User: The target is a DUF4376 domain-containing protein from Escherichia coli, possibly just one domain of it.

Target sequence: LTAGTYGSVSAFVATEAVLEAAKAAKREEINIWRDVQENMEYVMEFNGRHWDYGKKTLSRISTTRLMAENNRLPEGFAWTDGDNNVVPVTAAEIIALADATEQAMFKKGVEINTRQLQMKSEVRALQTLEEICVYRIGWPEATGE

Starting minibinder, 63 residues: DDDFSEILEEALEILKLLFKMYKNFFKNNGDDDSETSKKRRRAFRMFFRDVVKILAELIKEAQ

Structure prediction before any mutation:
Amino acid sequence: LTAGTYGSVSAFVATEAVLEAAKAAKREEINIWRDVQENMEYVMEFNGRHWDYGKKTLSRISTTRLMAENNRLPEGFAWTDGDNNVVPVTAAEIIALADATEQAMFKKGVEINTRQLQMKSEVRALQTLEEICVYRIGWPEATGE
Amino acid sequence: DDDFSEILEEALEILKLLFKMYKNFFKNNGDDDSETSKKRRRAFRMFFRDVVKILAELIKEAQ
């Protein structure tokens, strides 16, 4: 369905309203996708190891960083890497890892926000109910871009 | 009368597209019990309700 193919003002207005409702529903799907991405755990490489990052990990390492900065880490302190290895770490190493985690979280957040805005812009430009129906939500590789 | 018939034909076409959207939505979102899938199904039901209301108003106005 496209606007302007109908013979009465009432039918034209109803068609515009249906298109807007469909776009609003697609935007809500994009919001749900965004929420999933923001709450996922990810993996980064740092100093030759894979490390998990995400909201949960950031919370835990932030407390640990504070303890490291105040020389309060227990003797033999270790952190678990992304392959589930228990890795002994110095205070300097855990502070560096916390910095890397914060940077990875910030970058991921920007990527998610940029992508969700891009998809909403593309949805806004769609002109037919069919186009809205088949619009795929996801990262560009997953949507066939 | 002719205007009423045209409006009913347009409402039918919109309903056909709604059923196509419903099929595509179900095929792509399945019966997954995840919280994400529950939110998607709720959002779709609200969208469907909104369109039905729009069509009902269009038909009332055309009488």

What is the site like?

Expert: It spans helical stretches at target residues 10–35 and 129–134, plus the N-terminal loop region. All structures and effects here are computed, not measured. The two-helix starting binder has no reliable pose, and every change named is the binder's.

User: Does Ile14Leu + Glu61Ala improve binding?

Expert: No, predicted binding worsens. The changes reshape a hydrophobic side chain in helix 1 and remove a charge from helix 2, but without a reliable pose, contacts cannot explain the loss.

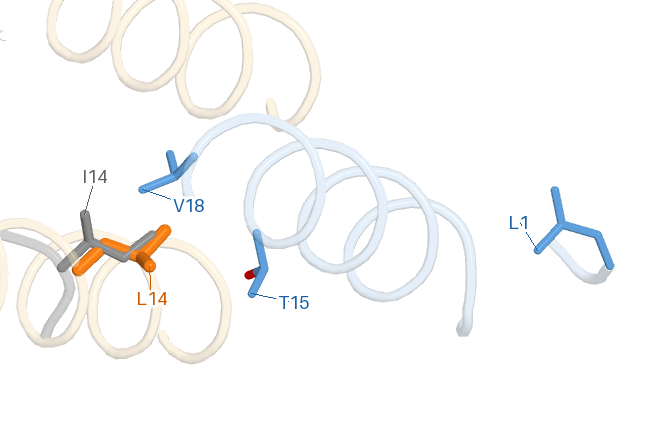
Ile14Leu near target Leu1, Thr15 and Val18, with the old side chain gray, the new orange and target residues blue. The close-ups each come from a single predicted structure, whose polar contacts are dashed; a bond that most other predictions lack is treated as absent in the text.

User: Following Phe47Ile + Glu61Asp, how does the binder compare?

Expert: It is predicted to bind worse than the baseline. Helix 2 loses an aromatic ring and has an acid shortened, and placement remains uncertain.

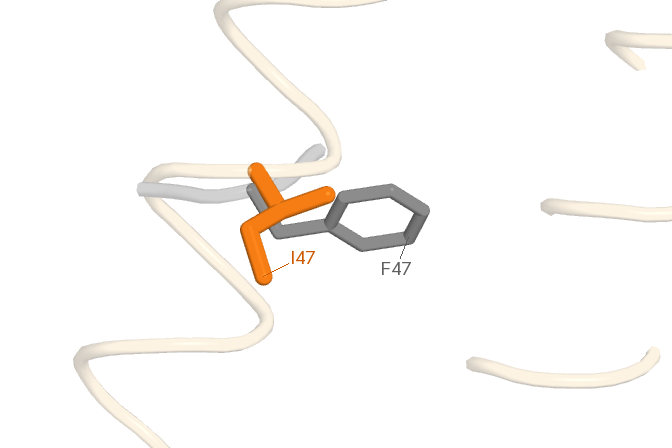
Phe47Ile, old binder overlaid on the new pose, with no target residue close enough to draw.

User: Would Glu10Asp raise or lower binding?

Expert: Lower it, the prediction says. This shortens a helix 1 acid, again without a trustworthy pose. Aspartate's poorer helix propensity might contribute.

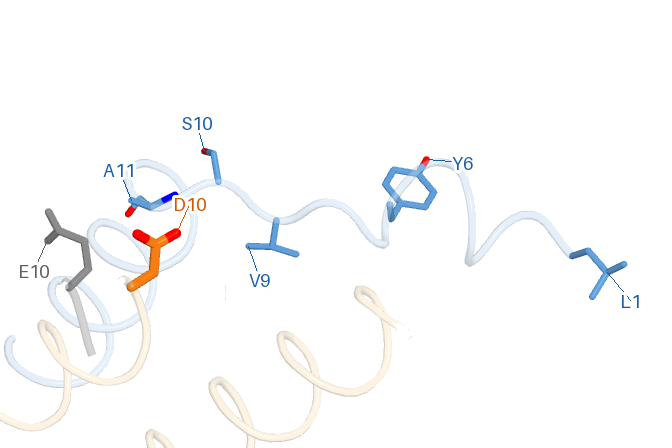
Glu10Asp near target Leu1, Tyr6 and Ala11.

User: Does Leu17Lys + Phe25Met + Phe44Tyr disrupt association?

Expert: No, predicted association improves, and this becomes the baseline. A credible pose emerges: in helix 1, Lys17 rests against target Leu129, plausibly through its hydrocarbon stem, and Met25 grazes target Glu29. Tyr44 in helix 2 makes no stable contact. No single change can take the credit.

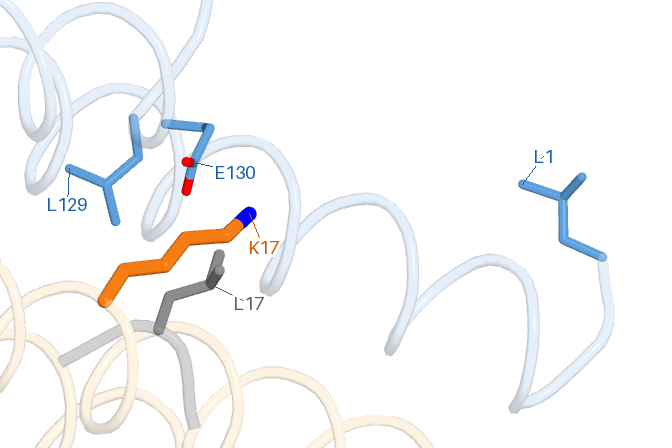
Leu17Lys with target Leu1, Leu129 and Glu130.

User: Tighter or looser after Ile14His + Met21Gln?

Expert: Much looser, as modelled. Ile14 lies against target Val18 and Leu129, and Met21 against target Cys133. With polar replacements the pose becomes unreliable, suggesting this patch prefers hydrophobic partners.

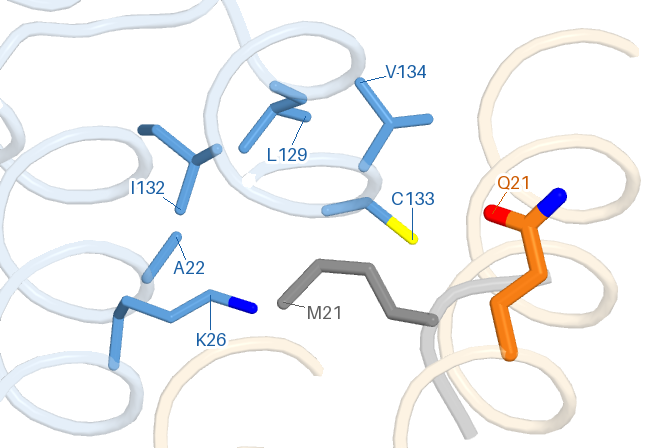
Met21Gln near target Leu129, Cys133 and Val134.

User: How does binding shift with Glu10Met + Met21Phe + Arg40Ala?

Expert: Sharply downward in the prediction, with no dependable pose left. In the baseline, Glu10 brushes target Ala11, Met21 meets target Cys133 and Arg40 leans on target Ile32. A rigid ring at 21 may fit badly, or truncating 40 may remove support.

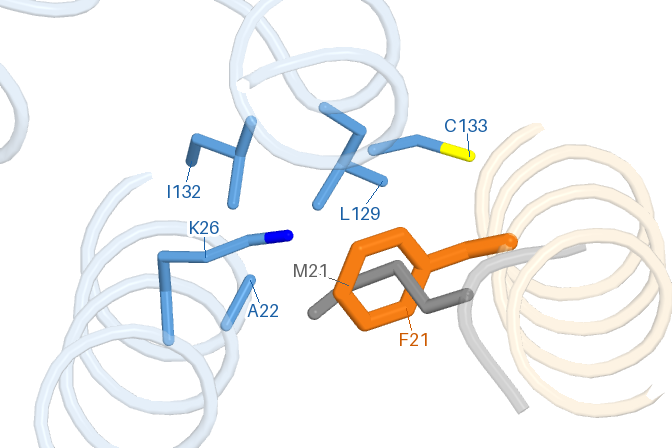
Met21Phe near target Leu129, Ile132 and Cys133.

User: Does Lys39Arg improve binding?

Expert: Yes, the predicted gain is large, and it is kept. Lys39 in helix 2 only skims target Ile32; arginine packs against it and forms salt bridges with target Glu28 and Asp35. The pose shifts, bringing binder Tyr22, Thr36 and Ala43 onto target Cys133, Ile32 and Glu28 respectively, while Arg40 leaves target Ile32. Arginine's broad charged tip may help seat this version.

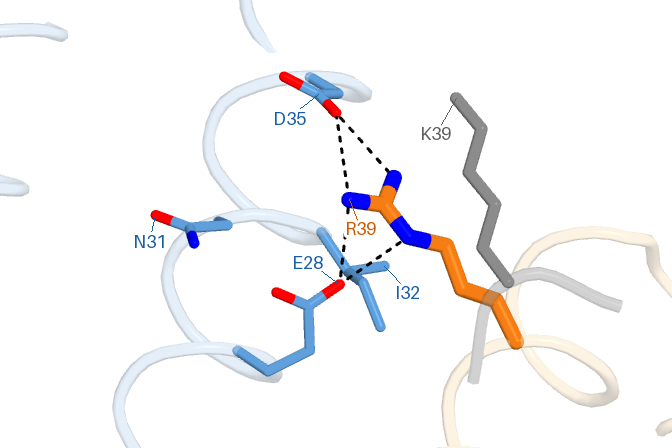
Lys39Arg with target Glu28, Ile32 and Asp35.

User: Following Thr36Gly + Ala43Val, how does it compare?

Expert: It is predicted to bind better, and becomes the baseline. Gly36 gives up most of threonine's contact with target Ile32, and Arg39 loses its bridge to target Glu28. Val43, however, keeps alanine's contact with target Glu28 and reaches target Ala25, perhaps filling a small gap.

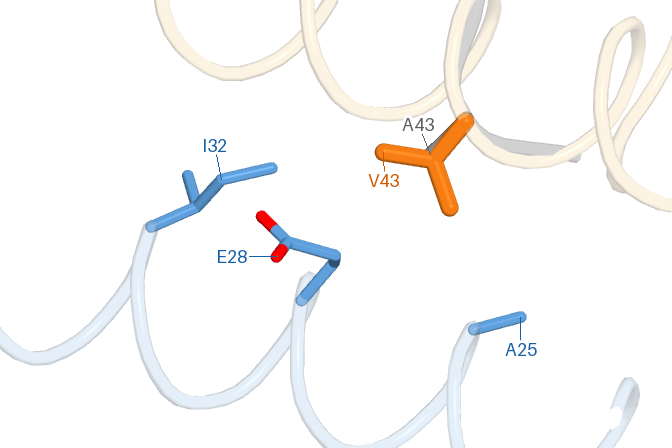
Ala43Val with target Ala25, Glu28 and Ile32.

User: Would Met21Gln alone raise or lower binding?

Expert: Lower it greatly, by prediction. Met21 nestles against target Leu129, Glu130 and Cys133, whereas glutamine leaves no reliable pose. They are similar in length, so burying a polar amide is the likely problem.

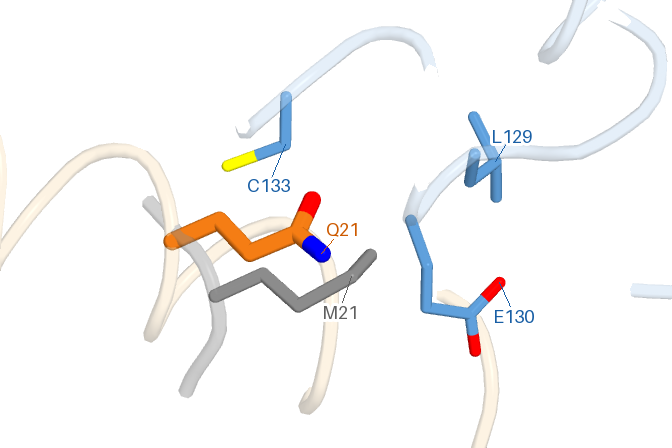
Met21Gln overlaid on the earlier pose, with target Leu129, Glu130 and Cys133.

User: Does Glu10Ser + Val43Ser disrupt association?

Expert: Yes, severely in the model. Position 10 trades a glancing contact with target Ala11 for one with target Leu1. Ser43 keeps target Glu28 but loses target Ala25, consistent with valine's nonpolar bulk being useful. Binder Arg39 regains its bridge to target Glu28, while Arg40 loses one to target Glu29.

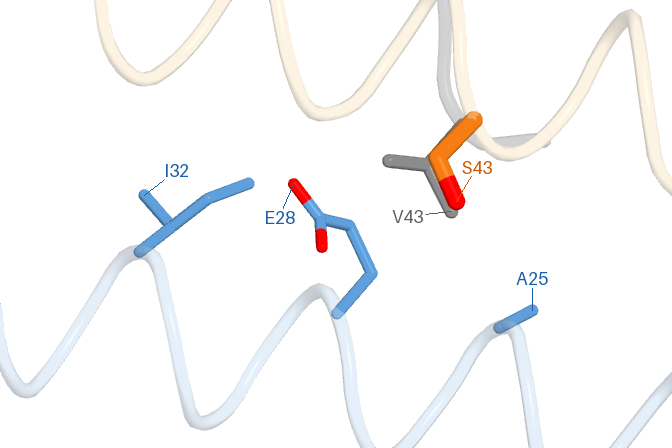
Val43Ser with target Ala25, Glu28 and Ile32.

User: Tighter or looser after Ile7Ala + Ile14His + Leu58Ala?

Expert: Looser, as predicted. The pose moves: Ala7 grazes target Val9 and Ser10, where isoleucine has no steady contact, and position 14 swaps target Leu1 for Val13. Position 58 in helix 2 gives up target Ser10, Ala11 and Ala14, merely brushing Val9. Binder Leu18 also leaves target Leu129. Together, the changes may strip too much hydrophobic surface.

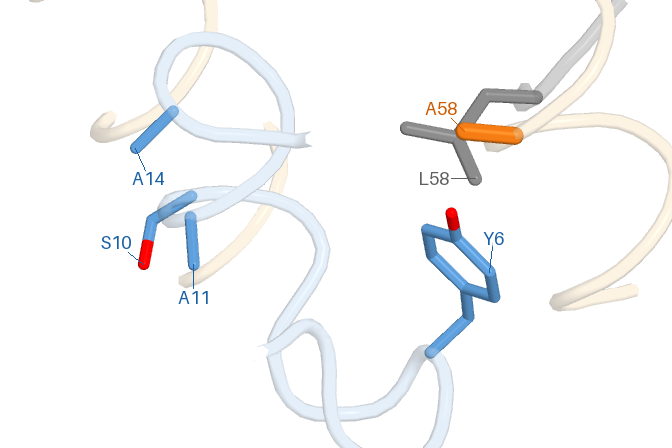
Leu58Ala with target Ser10, Ala11 and Ala14.

User: How does binding shift with Glu10Leu + Leu58Ala?

Expert: Upward in the prediction, and both are carried forward. Where Glu10 just reaches target Ala11, leucine packs against target Leu1, Tyr6 and Ala11, a suitably nonpolar cluster. Ala58 retains only a light touch on target Ala14. In the shifted pose, binder Glu6 meets target Tyr6 and hydrogen-bonds to the backbone of target Gly7 and Ser8. Binder Met21, Arg40 and Tyr44 lose packing on target Leu129, Glu29 and Ala25 respectively. Leu10 plausibly drives the gain, though it is never tested alone.

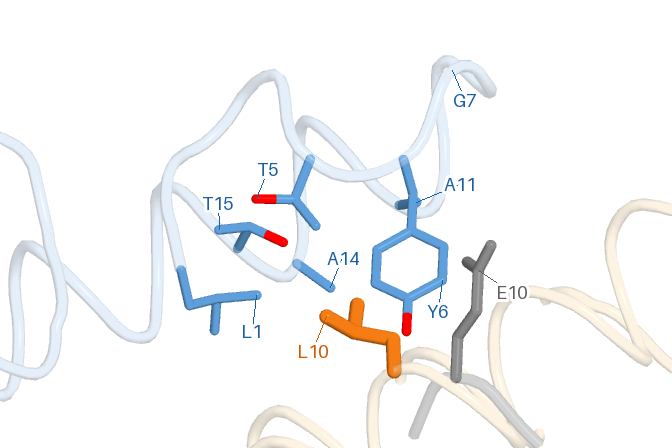
Glu10Leu with target Leu1, Tyr6 and Ala11.

User: Does Ile14Val improve binding?

Expert: No, it is predicted to be roughly neutral, so Ile14 stays. Isoleucine's packing on target Leu1 and Val18 becomes light contact with those and Leu129. A slightly smaller branched hydrophobe apparently suffices.

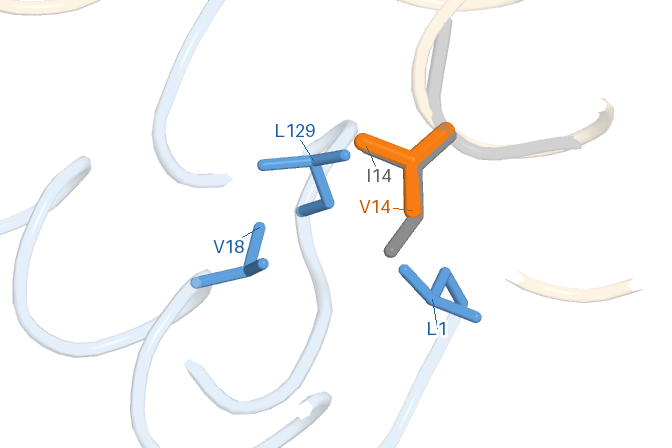
Ile14Val with target Leu1, Val18 and Leu129.

User: Following Arg40Tyr + Val43Phe, how does it compare?

Expert: Predicted binding is far worse. Position 40 moves from target Ile32 to Arg136, and position 43 from target Ala25 and Glu28 to Ala22, Ala25, Lys26 and Cys133. Binder Tyr22 loses target Cys133, and Val51 loses target Val18. The rings find partners but may displace helix 2.

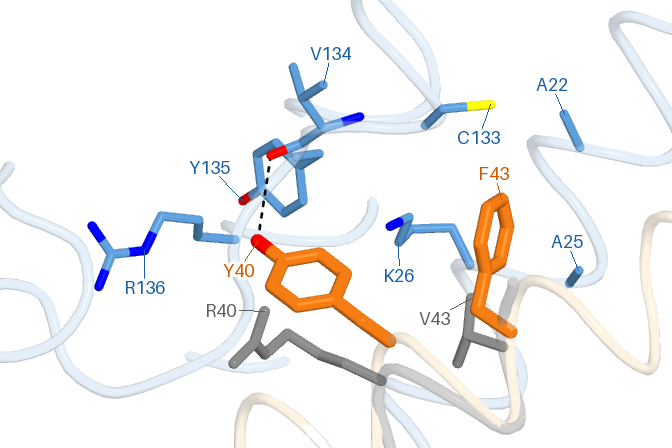
Arg40Tyr + Val43Phe, old binder overlaid on the new pose, with target Ala25, Cys133 and Arg136.

User: Would Arg39Lys + Asp50Glu raise or lower binding?

Expert: Neither, by prediction, so the baseline stands. Lys39 keeps target Ile32 but loses the bridge to target Asp35, while Glu50 grazes target Ala21, which aspartate does not steadily reach. Arginine may matter less now that other contacts hold the pose, or Glu50 may compensate.

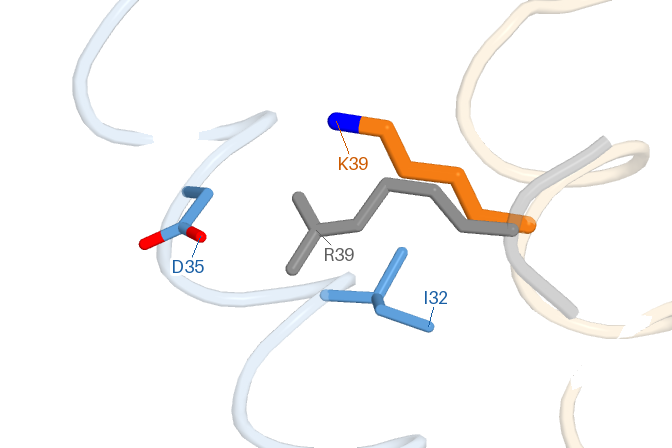
Arg39Lys with target Ile32 and Asp35.

User: Does Glu9Gln + Lys17Arg disrupt association?

Expert: No, predicted association is about the same, and neither is kept. Gln9 lies on target Tyr6 as glutamate does. Arg17 preserves lysine's contact with target Leu1 and salt bridge to target Glu130, so either long cation seems suitable. Binder Met21 regains target Leu129, but Leu10 leaves target Leu1 and Glu13 loses its hydrogen bond to target Tyr6.

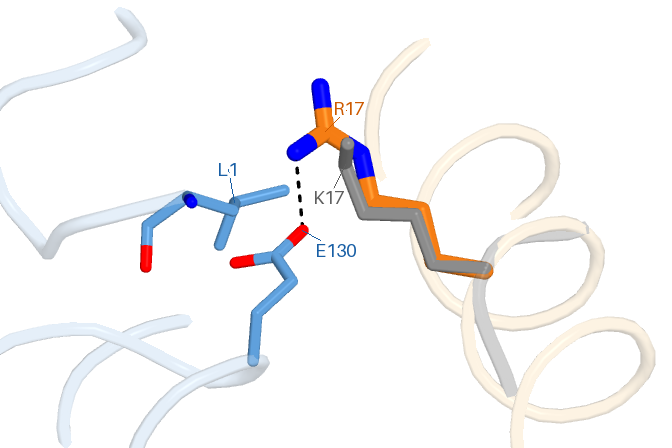
Lys17Arg with target Leu1 and Glu130.

User: Tighter or looser after Ile7Ala + Arg40Lys?

Expert: Looser, in the model. Ala7 loses isoleucine's packing on target Ser10 and Ala11, and position 40 leaves target Ile32 for a salt bridge with target Glu29. Binder Met21 and Tyr44 recover target Leu129 and Ala25, but Leu10 and Lys17 lose target Leu1, and Glu13 its bond to target Tyr6. The new charge pair seemingly cannot offset the lost packing.

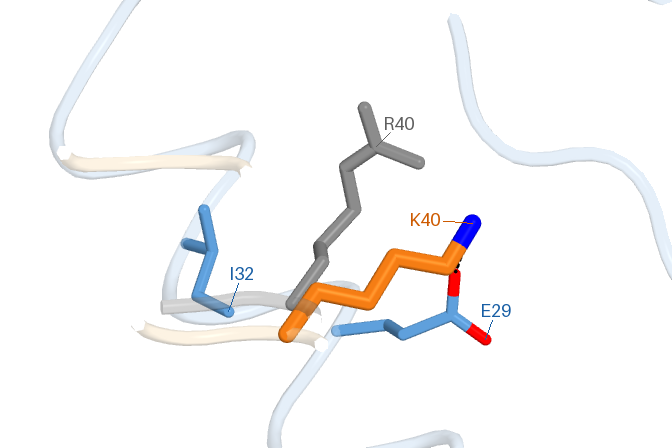
Arg40Lys with target Glu29 and Ile32.

User: How does binding shift with Arg40Gln + Ile54Trp?

Expert: Steeply downward, as computed, with no credible pose. Arg40 rests on target Ile32, and Ile54 in helix 2 fits against target Ala14, Ala17 and Val18. Tryptophan may be too bulky there, though losing arginine could also matter.

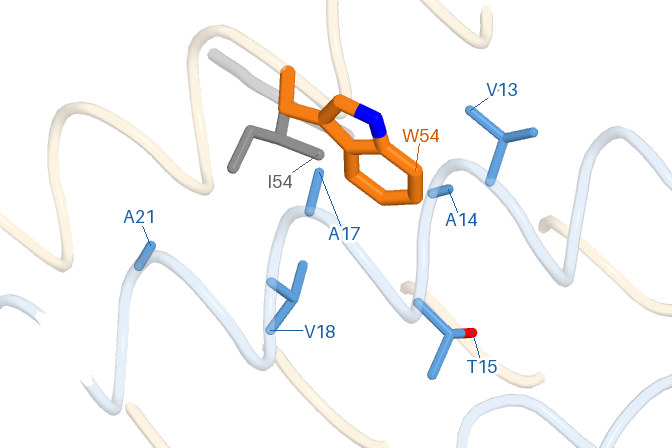
Ile54Trp overlaid on the earlier pose, with target Ala14, Ala17 and Val18.

User: Does Glu6Ser + Arg39Phe improve binding?

Expert: No, predicted binding is much worse. Ser6 loses glutamate's packing on target Tyr6 and hydrogen bonds to target Gly7 and Ser8. Phe39 keeps target Ile32 but cannot form the bridge to target Asp35. Binder Leu10 and Lys17 also lose target Leu1, and Glu13 its bond to target Tyr6. Since the Lys39 variant tolerates losing that bridge, the short serine or the uncharged ring is the likelier cause.

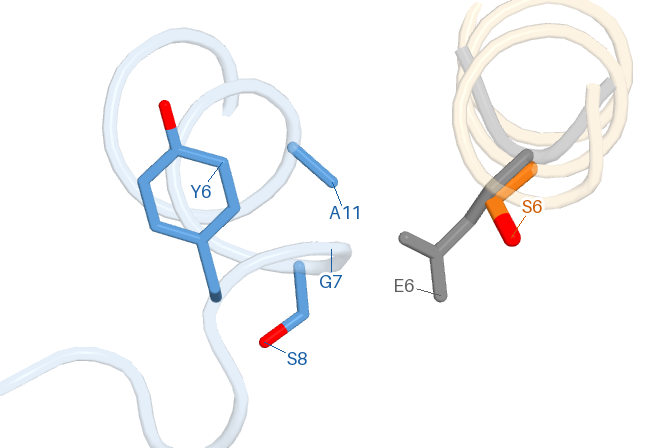
Glu6Ser with target Tyr6, Gly7 and Ser8.

User: Which design is best overall?

Expert: The one carrying Glu10Leu + Leu17Lys + Phe25Met + Thr36Gly + Lys39Arg + Ala43Val + Phe44Tyr + Leu58Ala. It has a confidently modelled interface and is predicted to bind far better than the start.

Final sequence: DDDFSEILELALEILKKLFKMYKNMFKNNGDDDSEGSKRRRRVYRMFFRDVVKILAEAIKEAQ

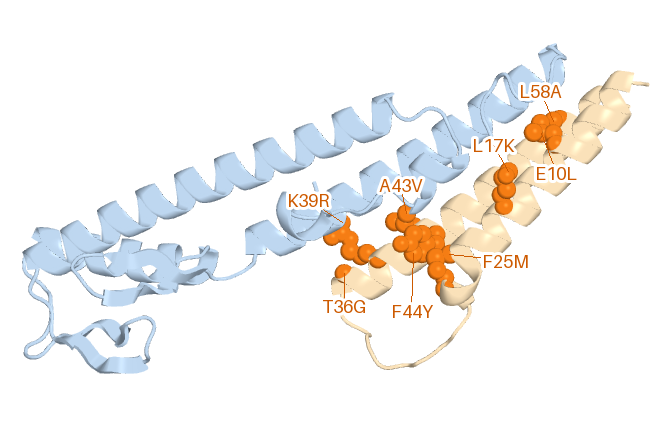
The final complex, target pale blue and binder pale orange, with side chains that differ from the start as orange spheres.

User: What does this target want from a binder?

Expert: The predictions favor a hydrophobic center with polar contacts at its edges. On binder helix 1, that means methionine at 21 against target Cys133, isoleucine or valine at 14, Leu10 on target Leu1 and Tyr6, and Ile7 on target Ser10 and Ala11. Glu6 hydrogen-bonds to the target loop, and lysine or arginine at 17 pairs with target Glu130.

On binder helix 2, Val43, Phe47, Val51 and Ile54 cover the alanine-rich target helix. The predictions favor a long cation at 39, especially arginine, near target Ile32 and Asp35, with Arg40 alongside.

They most clearly disfavor glutamine at 21. On weaker evidence from combined changes, they also disfavor histidine at 14, alanine at 7, serine at 6 or 43, and aromatic rings at 21, 39, 40, 43 or 54.